# Side-chain replacements in a minibinder against PtsN

Our target is the PTS IIA-like nitrogen-regulatory protein PtsN, from Paracoccaceae.

Target sequence: MEIRDLLALEAVCRQSRASSKKQLFNDIAAKAAEVYGLDPRSVFEALMDREKLGGTGMGRGVAAPHARLAGVEDIRGVFVKLDKPLDFDAADGLPVDLVFALIAPEDAGADHLRALARVSRALRDGGVCAKLRSCTEQSALHAVLSEKVQTRAA

Starting binder sequence: DKEEKLKAFEEQLEEIERWIMELLKEMENADPKRIKELLEDIEDYVFESIDSLIAKFEKFVEKQEKQ

A model of the two together, with the target as the first chain:
């Protein structure tokens, strides 16, 4: 499973002016509806409900909001680059400017975690994050995110 | 409040438990290559999630002791 299998080009939001997590998740839900045909109210509620348990910040300015949702057939991603970093309750205390949201079927099983692990591995890479922060074009962002993640070095 | 915060921590632990249970089910019928891939997924996300949750819980306890 690769990030390119999860993330449509049109689901890359190259510049978001959202000033709160609520506004951001509304924007993500609208994008998921537009690109993937998902119900925006259901997407918004699922992501907000999970985020309320505790922020999904992974550190180094990255967050991976996620939720399982009924009526979803495939794991789908939405990537957002925020103009102004938002607090996602990351353990390192840093605010987040790179957001990769994942919406999974209720019956995704281990594939839900596998998708989260791929996103985490890609966005843990400082070189990848530096490229994402310097890119201004949607297609360039998608290309960087779609690069094959290096296997663990031997 | 404190009670709501502790319930939220418990629910996050339950989410992690669900992921572990789903992985163990996948491993029952997996060949060695697939098992290695699943263990890497645990390392890439599950362990990091546990460490993050513990760190946040320790900060919460520290704030309670100061109040």
């Amino acid at each position: 499973m690769e990030i390119r299998d999860l993330l449509a080009l049109e689901a890359v939001c190259r510049q978001s002016r959202a000033s709160s997590k609520k506004q951001l998740f509304n924007d993500i839900a609208a994008k998921a509806a537009e690109v993937y045909g998902l119900d925006p109210r259901s997407v918004f509620e699922a992501l907000m409900d999970r985020e309320k348990l505790g922020g999904t910040g992974m550190g180094r300015g990255v967050a991976a909001p996620h939720a399982r949702l009924a009526g979803v057939e495939d794991i789908r991603g939405v990537f957002v680059k925020l103009d102004k970093p938002l607090d996602f309750d990351a353990a390192d205390g840093l605010p987040v400017d790179l957001v990769f949201a994942l919406i999974a079927p209720e019956d995704a099983g281990a594939d839900h975690l596998r998708a989260l692990a791929r996103v985490s591995r890609a966005l843990r890479d400082g070189g990848v994050c530096a490229k994402l922060r310097s890119c201004t074009e949607q297609s360039a962002l998608h290309a960087v995110l779609s690069e094959k993640v290096q296997t663990r070095a031997a | 409040d404190k009670e709501e915060k502790l319930k939220a921590f418990e629910e996050q632990l339950e989410e992690i438990e669900r992921w572990i249970m789903e992985l163990l089910k996948e491993m029952e019928n997996a060949d060695p290559k697939r098992i290695k891939e699943l263990l890497e997924d645990i390392e890439d996300y599950v362990f990091e999630s546990i460490d993050s949750l513990i760190a946040k819980f320790e900060k919460f306890v520290e704030k309670q002791e100061k109040q």

Every structure here is computed, and every change in binding is a model's prediction rather than a measurement.

## D44T

We first assess D44T, and this design is predicted to bind far less strongly than the starting sequence, which remains our working design. Asp44, on the binder's second helix, lies against the target's Ala117 and Arg121 and forms salt bridges with Arg124 and Arg152. Threonine has no charge to offer those arginines, and its branched side chain is less comfortable in a helix. Either could explain the loss, though the new residue cannot be placed reliably.

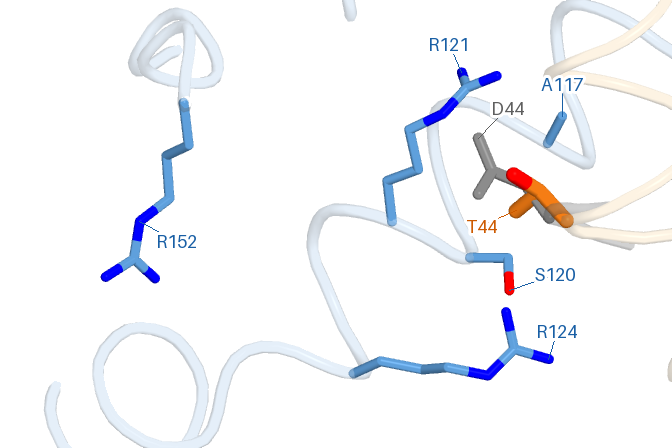
D44T, with the old side chain in gray, the new one in orange, and target residues including Arg121, Arg124 and Arg152 in blue. Only one of the repeated predictions is pictured each time, with dashes for its possible hydrogen bonds; the discussion ignores those that don't recur across predictions.

## W19N+E26A

For the modelled complex, W19N+E26A is a strongly affinity-reducing change. Both positions are on the binder's first helix, where Trp19 rests against the target's His66 and Leu116, and Glu26 against its Ala110. The new geometry is uncertain, but smaller side chains would presumably cover less of that surface. We cannot divide the loss between the replacements, and we keep neither.

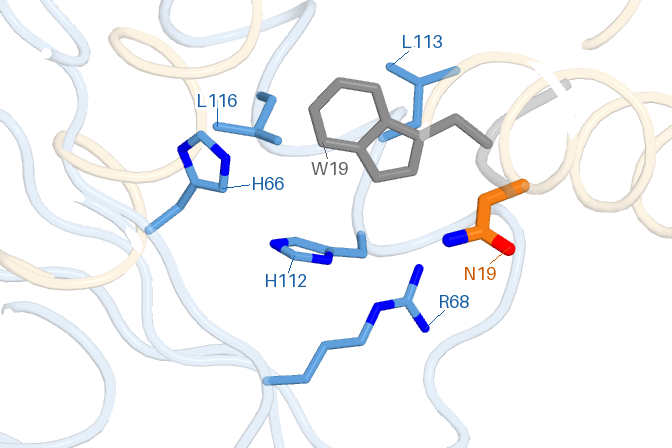
W19N, overlaid on the earlier design's pose, near the target's His66, Leu113 and Leu116.

## E37K

With E37K, the binder likely ranks far below the working design, so the glutamate stays. Glu37, on the second helix, makes a salt bridge with the target's Arg114. We have no dependable position for the lysine, but reversing the charge plausibly turns attraction into repulsion.

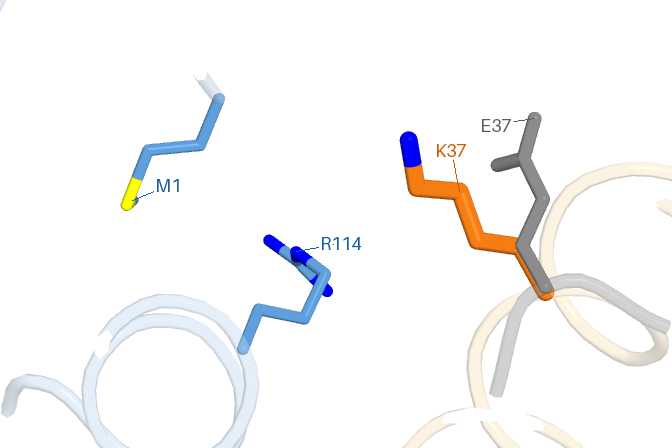
E37K beside the target's Arg114 and Met1.

## E11D+Y45R+K59N

The short version for E11D+Y45R+K59N: likely much worse binding, and we set it aside. In the working design, Glu11 meets the target's Leu53, Lys59 grazes its Ala91, and Tyr45 lies across its Leu113, Leu116 and Ala117. Y45R is a natural suspect, since it brings a positive charge to a nonpolar patch flanked by arginines. But the replacements come together and their contacts are unresolved, so that remains a suspicion.

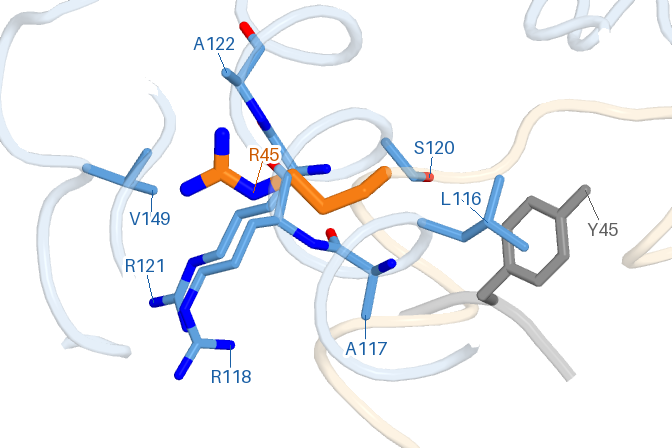
Y45R, superimposed on the earlier pose, with the target's Leu116, Ala117, Ser120 and Arg121.

## R18M+L23E

R18M+L23E leaves us a far weaker binder in the prediction, and neither replacement goes forward. On the first helix, Arg18 presses against the target's similarly charged Arg68, while Leu23 contacts its Leu113. Methionine might relieve the repulsion, but glutamate would put a charge against a hydrophobic side chain. Without a trustworthy structure, we can only suggest that this cost outweighs any relief.

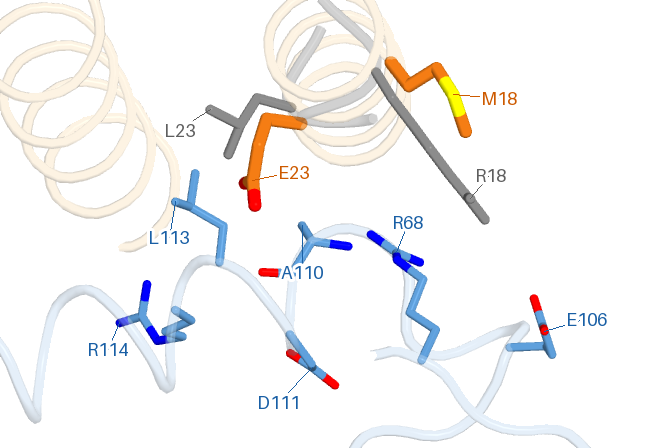
R18M+L23E, laid onto the earlier pose, near the target's Arg68, Glu106 and Leu113.

## L23R

Relative to the working design, L23R is predicted to weaken the association greatly, so we drop it. Here position 23 changes alone, giving up the leucine that meets the target's Leu113. Where the arginine settles is unclear, but a long, positive side chain probably suits neither that nonpolar neighbor nor the target's adjacent Arg114.

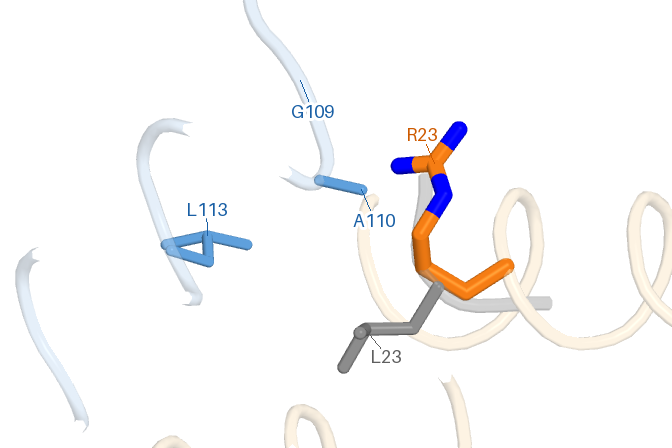
L23R with the target's Gly109, Ala110 and Leu113.

## E26G+E43R

When we assess E26G+E43R, it is expected to bind less strongly than the working design, and we pass over it. The binder's Glu26 touches the target's Ala110, and its Glu43 pairs with the target's Arg152. Glycine may loosen the first helix, while arginine on the second would face a like charge. Neither new residue is placed with confidence, and either could be responsible.

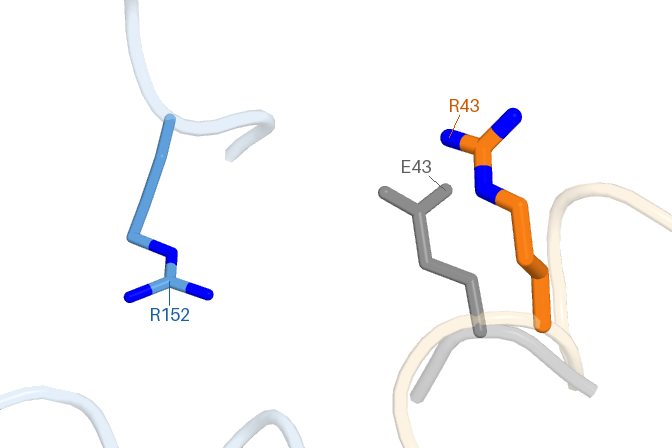
E43R and the target's Arg152.

## E15K+E43L

In the computed complex, E15K+E43L reduces affinity sharply, so both glutamates stay. Glu15, on the first helix, forms a salt bridge with the target's Arg50 and a hydrogen bond with its His66. Lysine reverses that charge, and leucine at 43 removes a partner of the target's Arg152. No clear arrangement emerges, but lost charge complementarity is a reasonable reading.

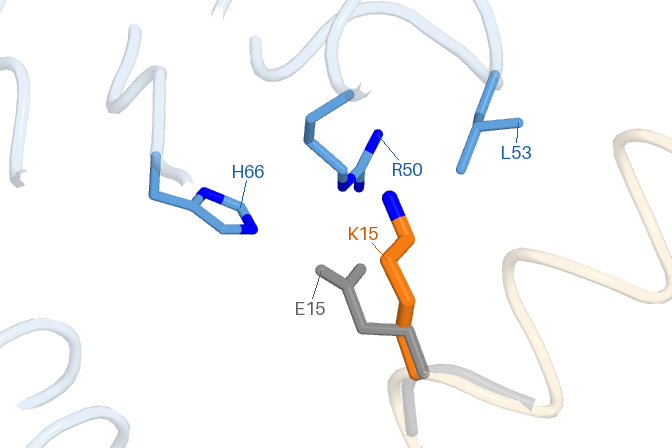
E15K, overlaid on the earlier pose, with the target's Arg50, Leu53 and His66.

## E43D+Y45F

With E43D+Y45F, the binder likely falls below the working design, and we leave it behind. These are conservative replacements on the second helix. Aspartate keeps the charge but has less reach toward the target's Arg152; phenylalanine keeps a ring for the patch around its Leu116 but lacks the hydroxyl. The resulting contacts are uncertain, so reach, the hydroxyl or both may matter.

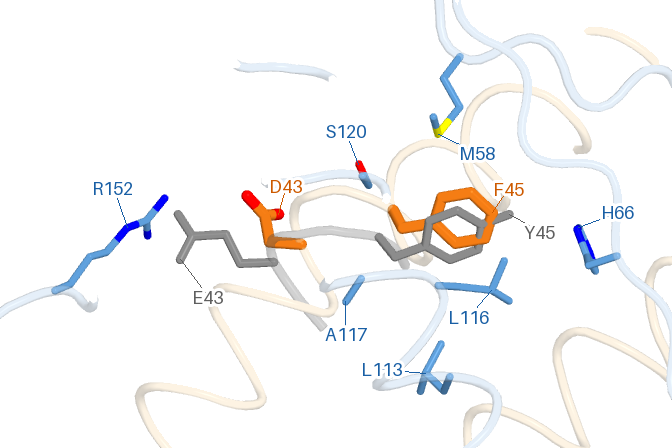
E43D+Y45F among the target's Leu113, Leu116, Ser120 and Arg152.

## L23A+E48I+S52I

In brief, L23A+E48I+S52I means likely much better binding, and it becomes our working design. On the second helix, Glu48 has no steady partner beforehand, and Ser52 only brushes the target's Ala91. Now Ile48 lies against the target's Arg124, and Ile52 against its Met58. Meanwhile Ala23 only skims the target's Ala110 and Leu113, and the binder's Asp44 loses its packing with Arg121 and its backbone hydrogen bond to Arg124.

The new nonpolar contacts plausibly outweigh those losses; remember that even arginine has a hydrocarbon stem for isoleucine to lean on. Still, no design separates these replacements, so the credit belongs to the set.

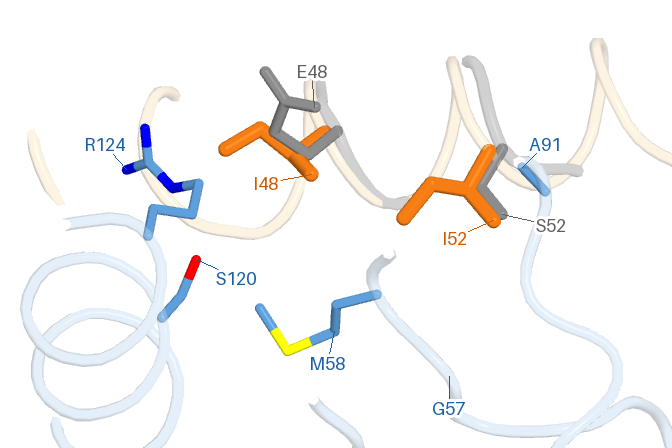
E48I+S52I with the target's Met58, Ala91 and Arg124.

## A23Q+E40Q+D41Y

A23Q+E40Q+D41Y makes for a much weaker predicted binder, and we discard it. In the working design, Ala23 and Glu40 touch the target only lightly, but Asp41 nestles against its Leu113, Arg114 and Ala117, with salt bridges to Arg114 and Arg118. The replacements remove negative charge from the second helix and add bulk near the target's Leu113. Either may hurt, although we lack a reliable view of the result.

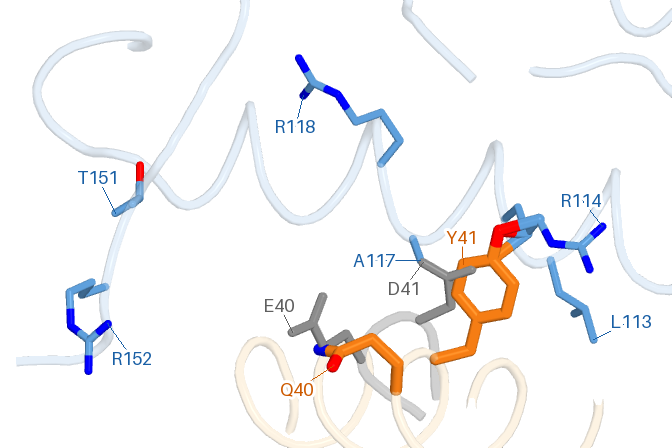
E40Q+D41Y near the target's Arg114, Arg118 and Arg152.

## E15D+R34Q+V46M

Compared with the working design, E15D+R34Q+V46M greatly weakens the modelled association and is not kept. Shortening the binder's Glu15 could strain its links to the target's Arg50 and His66. Methionine could crowd the spot where Val46 meets the target's Leu113. Glutamine at 34 removes a positive charge near the target's Arg114, which looks helpful, but with the new side chains unplaced we cannot untangle the effects.

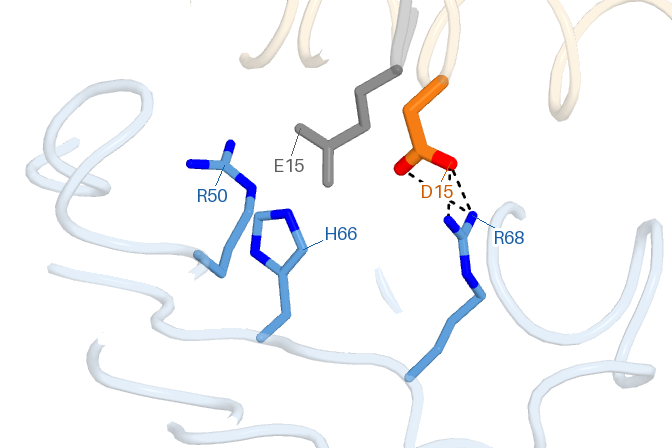
E15D with the target's Arg50, His66 and Arg68.

## A8F+Q12V+K59Y

Next we assess A8F+Q12V+K59Y, which is computed to bind far less strongly than the working design. The binder's Ala8 and Gln12 both contact the target's Leu53. Gln12 also hydrogen-bonds to that residue's backbone, as Lys59 does to the backbone of the target's Ala91. Valine's side chain cannot make such a bond, and the aromatic rings may not fit. These are inferences, since the pose is unsettled, and we keep none of the replacements.

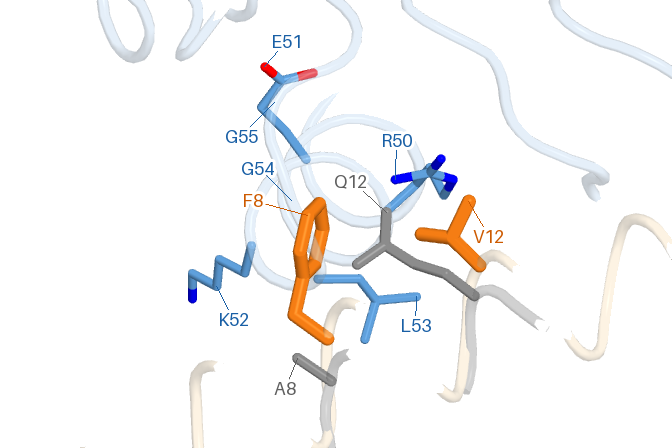
A8F+Q12V, superimposed on the earlier pose, along the target's Arg50 to Gly55.

## R34K

For the binder in its complex, R34K is predicted to enhance affinity, and we carry it forward. The local contacts don't explain why: lysine, like arginine, holds a positive charge near the target's Arg114. Further along the second helix, Asp41 gains a salt bridge with the target's Arg121, and Asp44 shifts its packing from the target's Ala117 to Arg121. The benefit may therefore be indirect.

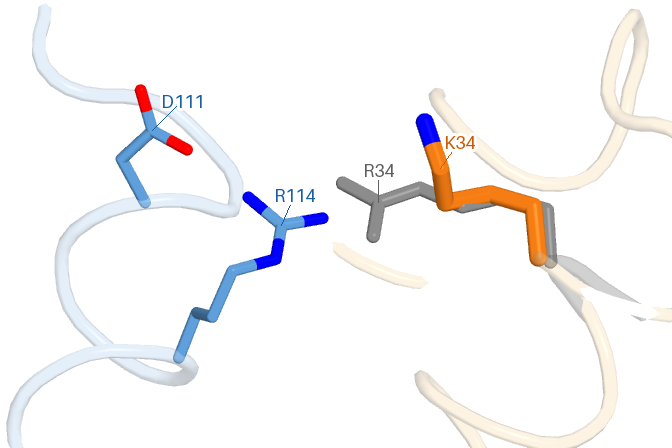
R34K beside the target's Asp111 and Arg114.

## E11L+R18Q+W19N

With E11L+R18Q+W19N, the binder likely ranks below the working design, which stands. Leu11 preserves contact with the target's Leu53. Gln18 scarcely reaches the target's Arg68 and gives up arginine's hydrogen bond to the Glu106 backbone. Asn19 still touches the target's Leu113 and hydrogen-bonds to Arg68, but loses tryptophan's contacts with His66 and Leu116.

Elsewhere, the binder's Ala8 loses touch with Leu53, and its Glu15 no longer bonds to His66. New contacts on the second helix apparently fail to make up for a looser first helix.

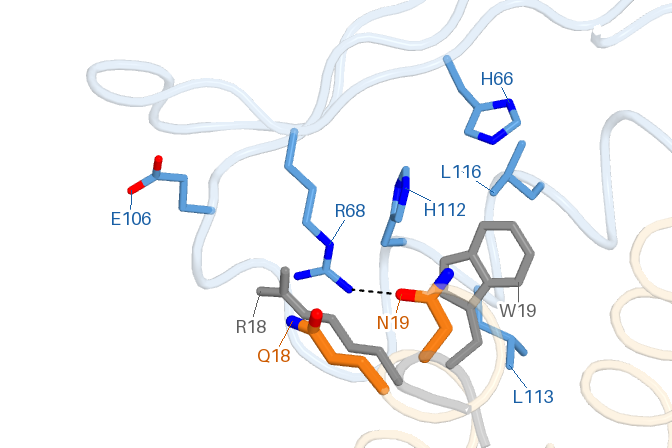
R18Q+W19N with the target's His66, Arg68, Glu106 and Leu113.

## I52R

The short version for I52R: likely no real change in binding, so isoleucine stays. Arginine lies against the target's Met58 as isoleucine does, perhaps using its hydrocarbon stem. The binder's Asp44 regains its backbone hydrogen bond to the target's Arg124, and Tyr45 reaches the target's Ser120. Notice that added contacts need not improve the prediction.

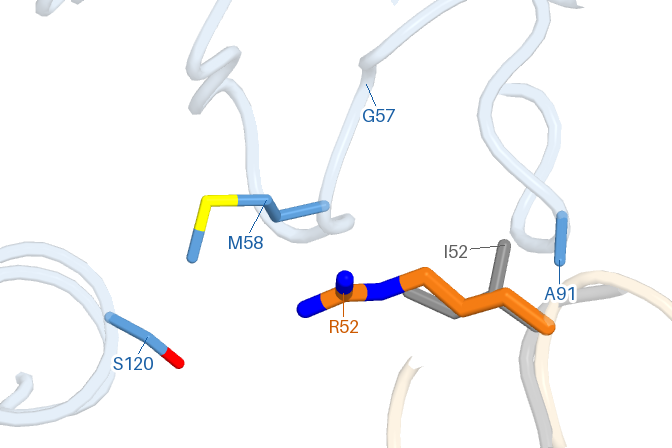
I52R near the target's Gly57, Met58 and Ala91.

## E11L+K34T

E11L+K34T leaves us a stronger predicted binder, and this becomes the working design. Leu11 contacts the target's Leu53, as glutamate does, but offers it a hydrophobic partner. Thr34 only grazes the target's Arg114 and removes the like charge beside it. The binder's Leu38 now settles against that arginine, Tyr45 meets the target's Ser120, and Glu26 is no longer close to the target's negative Asp111. Better nonpolar matching and reduced repulsion are both plausible, and we cannot separate them.

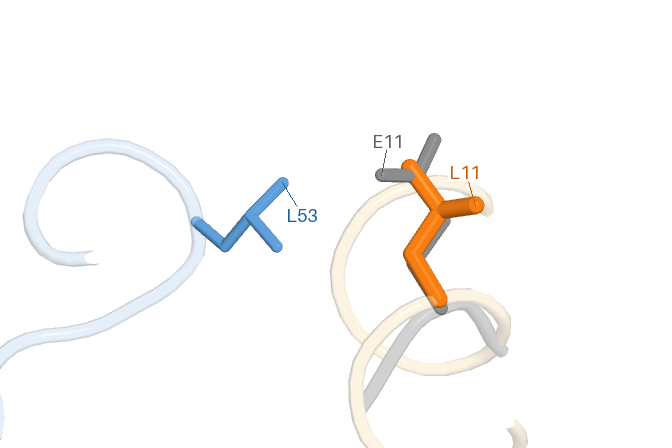
E11L and the target's Leu53.

## W19N

Relative to the working design, W19N weakens the computed association, so we keep tryptophan. Here we see this replacement alone. Trp19 covers the target's His66, Leu113 and Leu116 and hydrogen-bonds to His112; asparagine retains only Leu113 and adds a hydrogen bond to Arg68. The binder's Glu15 again loses its bond to His66, while second-helix contacts reshuffle. The large ring seems to fill space that a small amide cannot, which may contribute to the earlier losses involving W19N.

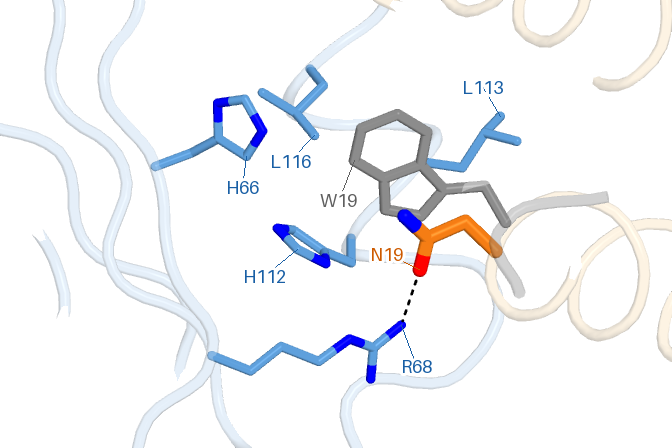
W19N among the target's His66, Arg68, His112, Leu113 and Leu116.

## E11L+L23A+R34T+E48I+S52I

Our best design overall carries E11L+L23A+R34T+E48I+S52I. It is predicted to bind far better than the start, and its interface is modelled with confidence.

Final sequence: DKEEKLKAFELQLEEIERWIMEALKEMENADPKTIKELLEDIEDYVFISIDILIAKFEKFVEKQEKQ

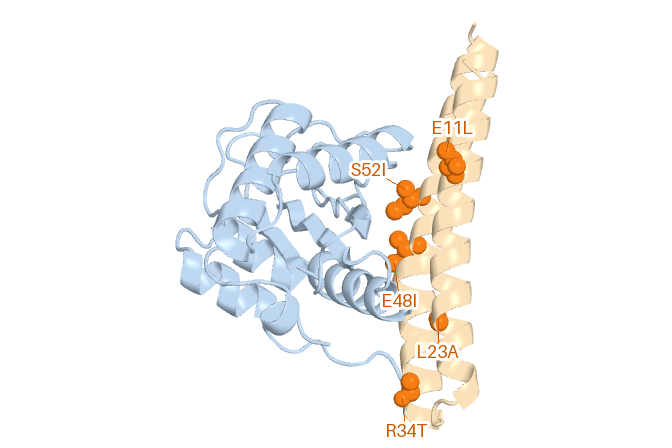
The whole final complex, with the target in pale blue, the binder in pale orange, and side chains that differ from the start as orange spheres.

So what does PtsN want from a binder? The predictions favor large aromatic side chains, Trp19 and Tyr45, over the target's Leu113 and Leu116. Around them they favor acids facing the target's arginines: Glu15 for Arg50, Glu26 for Arg114, Asp41 and Asp44 for Arg121, and Glu43 and Asp44 for Arg152. Single replacements support Trp19 and Asp44 directly; the others rest on contacts and combined replacements.

Further out, the favored design sets Leu11, Ile48 and Ile52 against the target's Leu53, Arg124 and Met58, respectively, although arginine serves about as well at 52. It keeps Gln12 and Lys59 as hydrogen-bond donors to the target's backbone, and has small, uncharged residues at 23 and 34.

The predictions argue against a positive charge at binder positions 23 and 37, and less directly at 15, 43 and 45. They also discourage shrinking Trp19 or stripping away the acids that pair with this arginine-rich surface.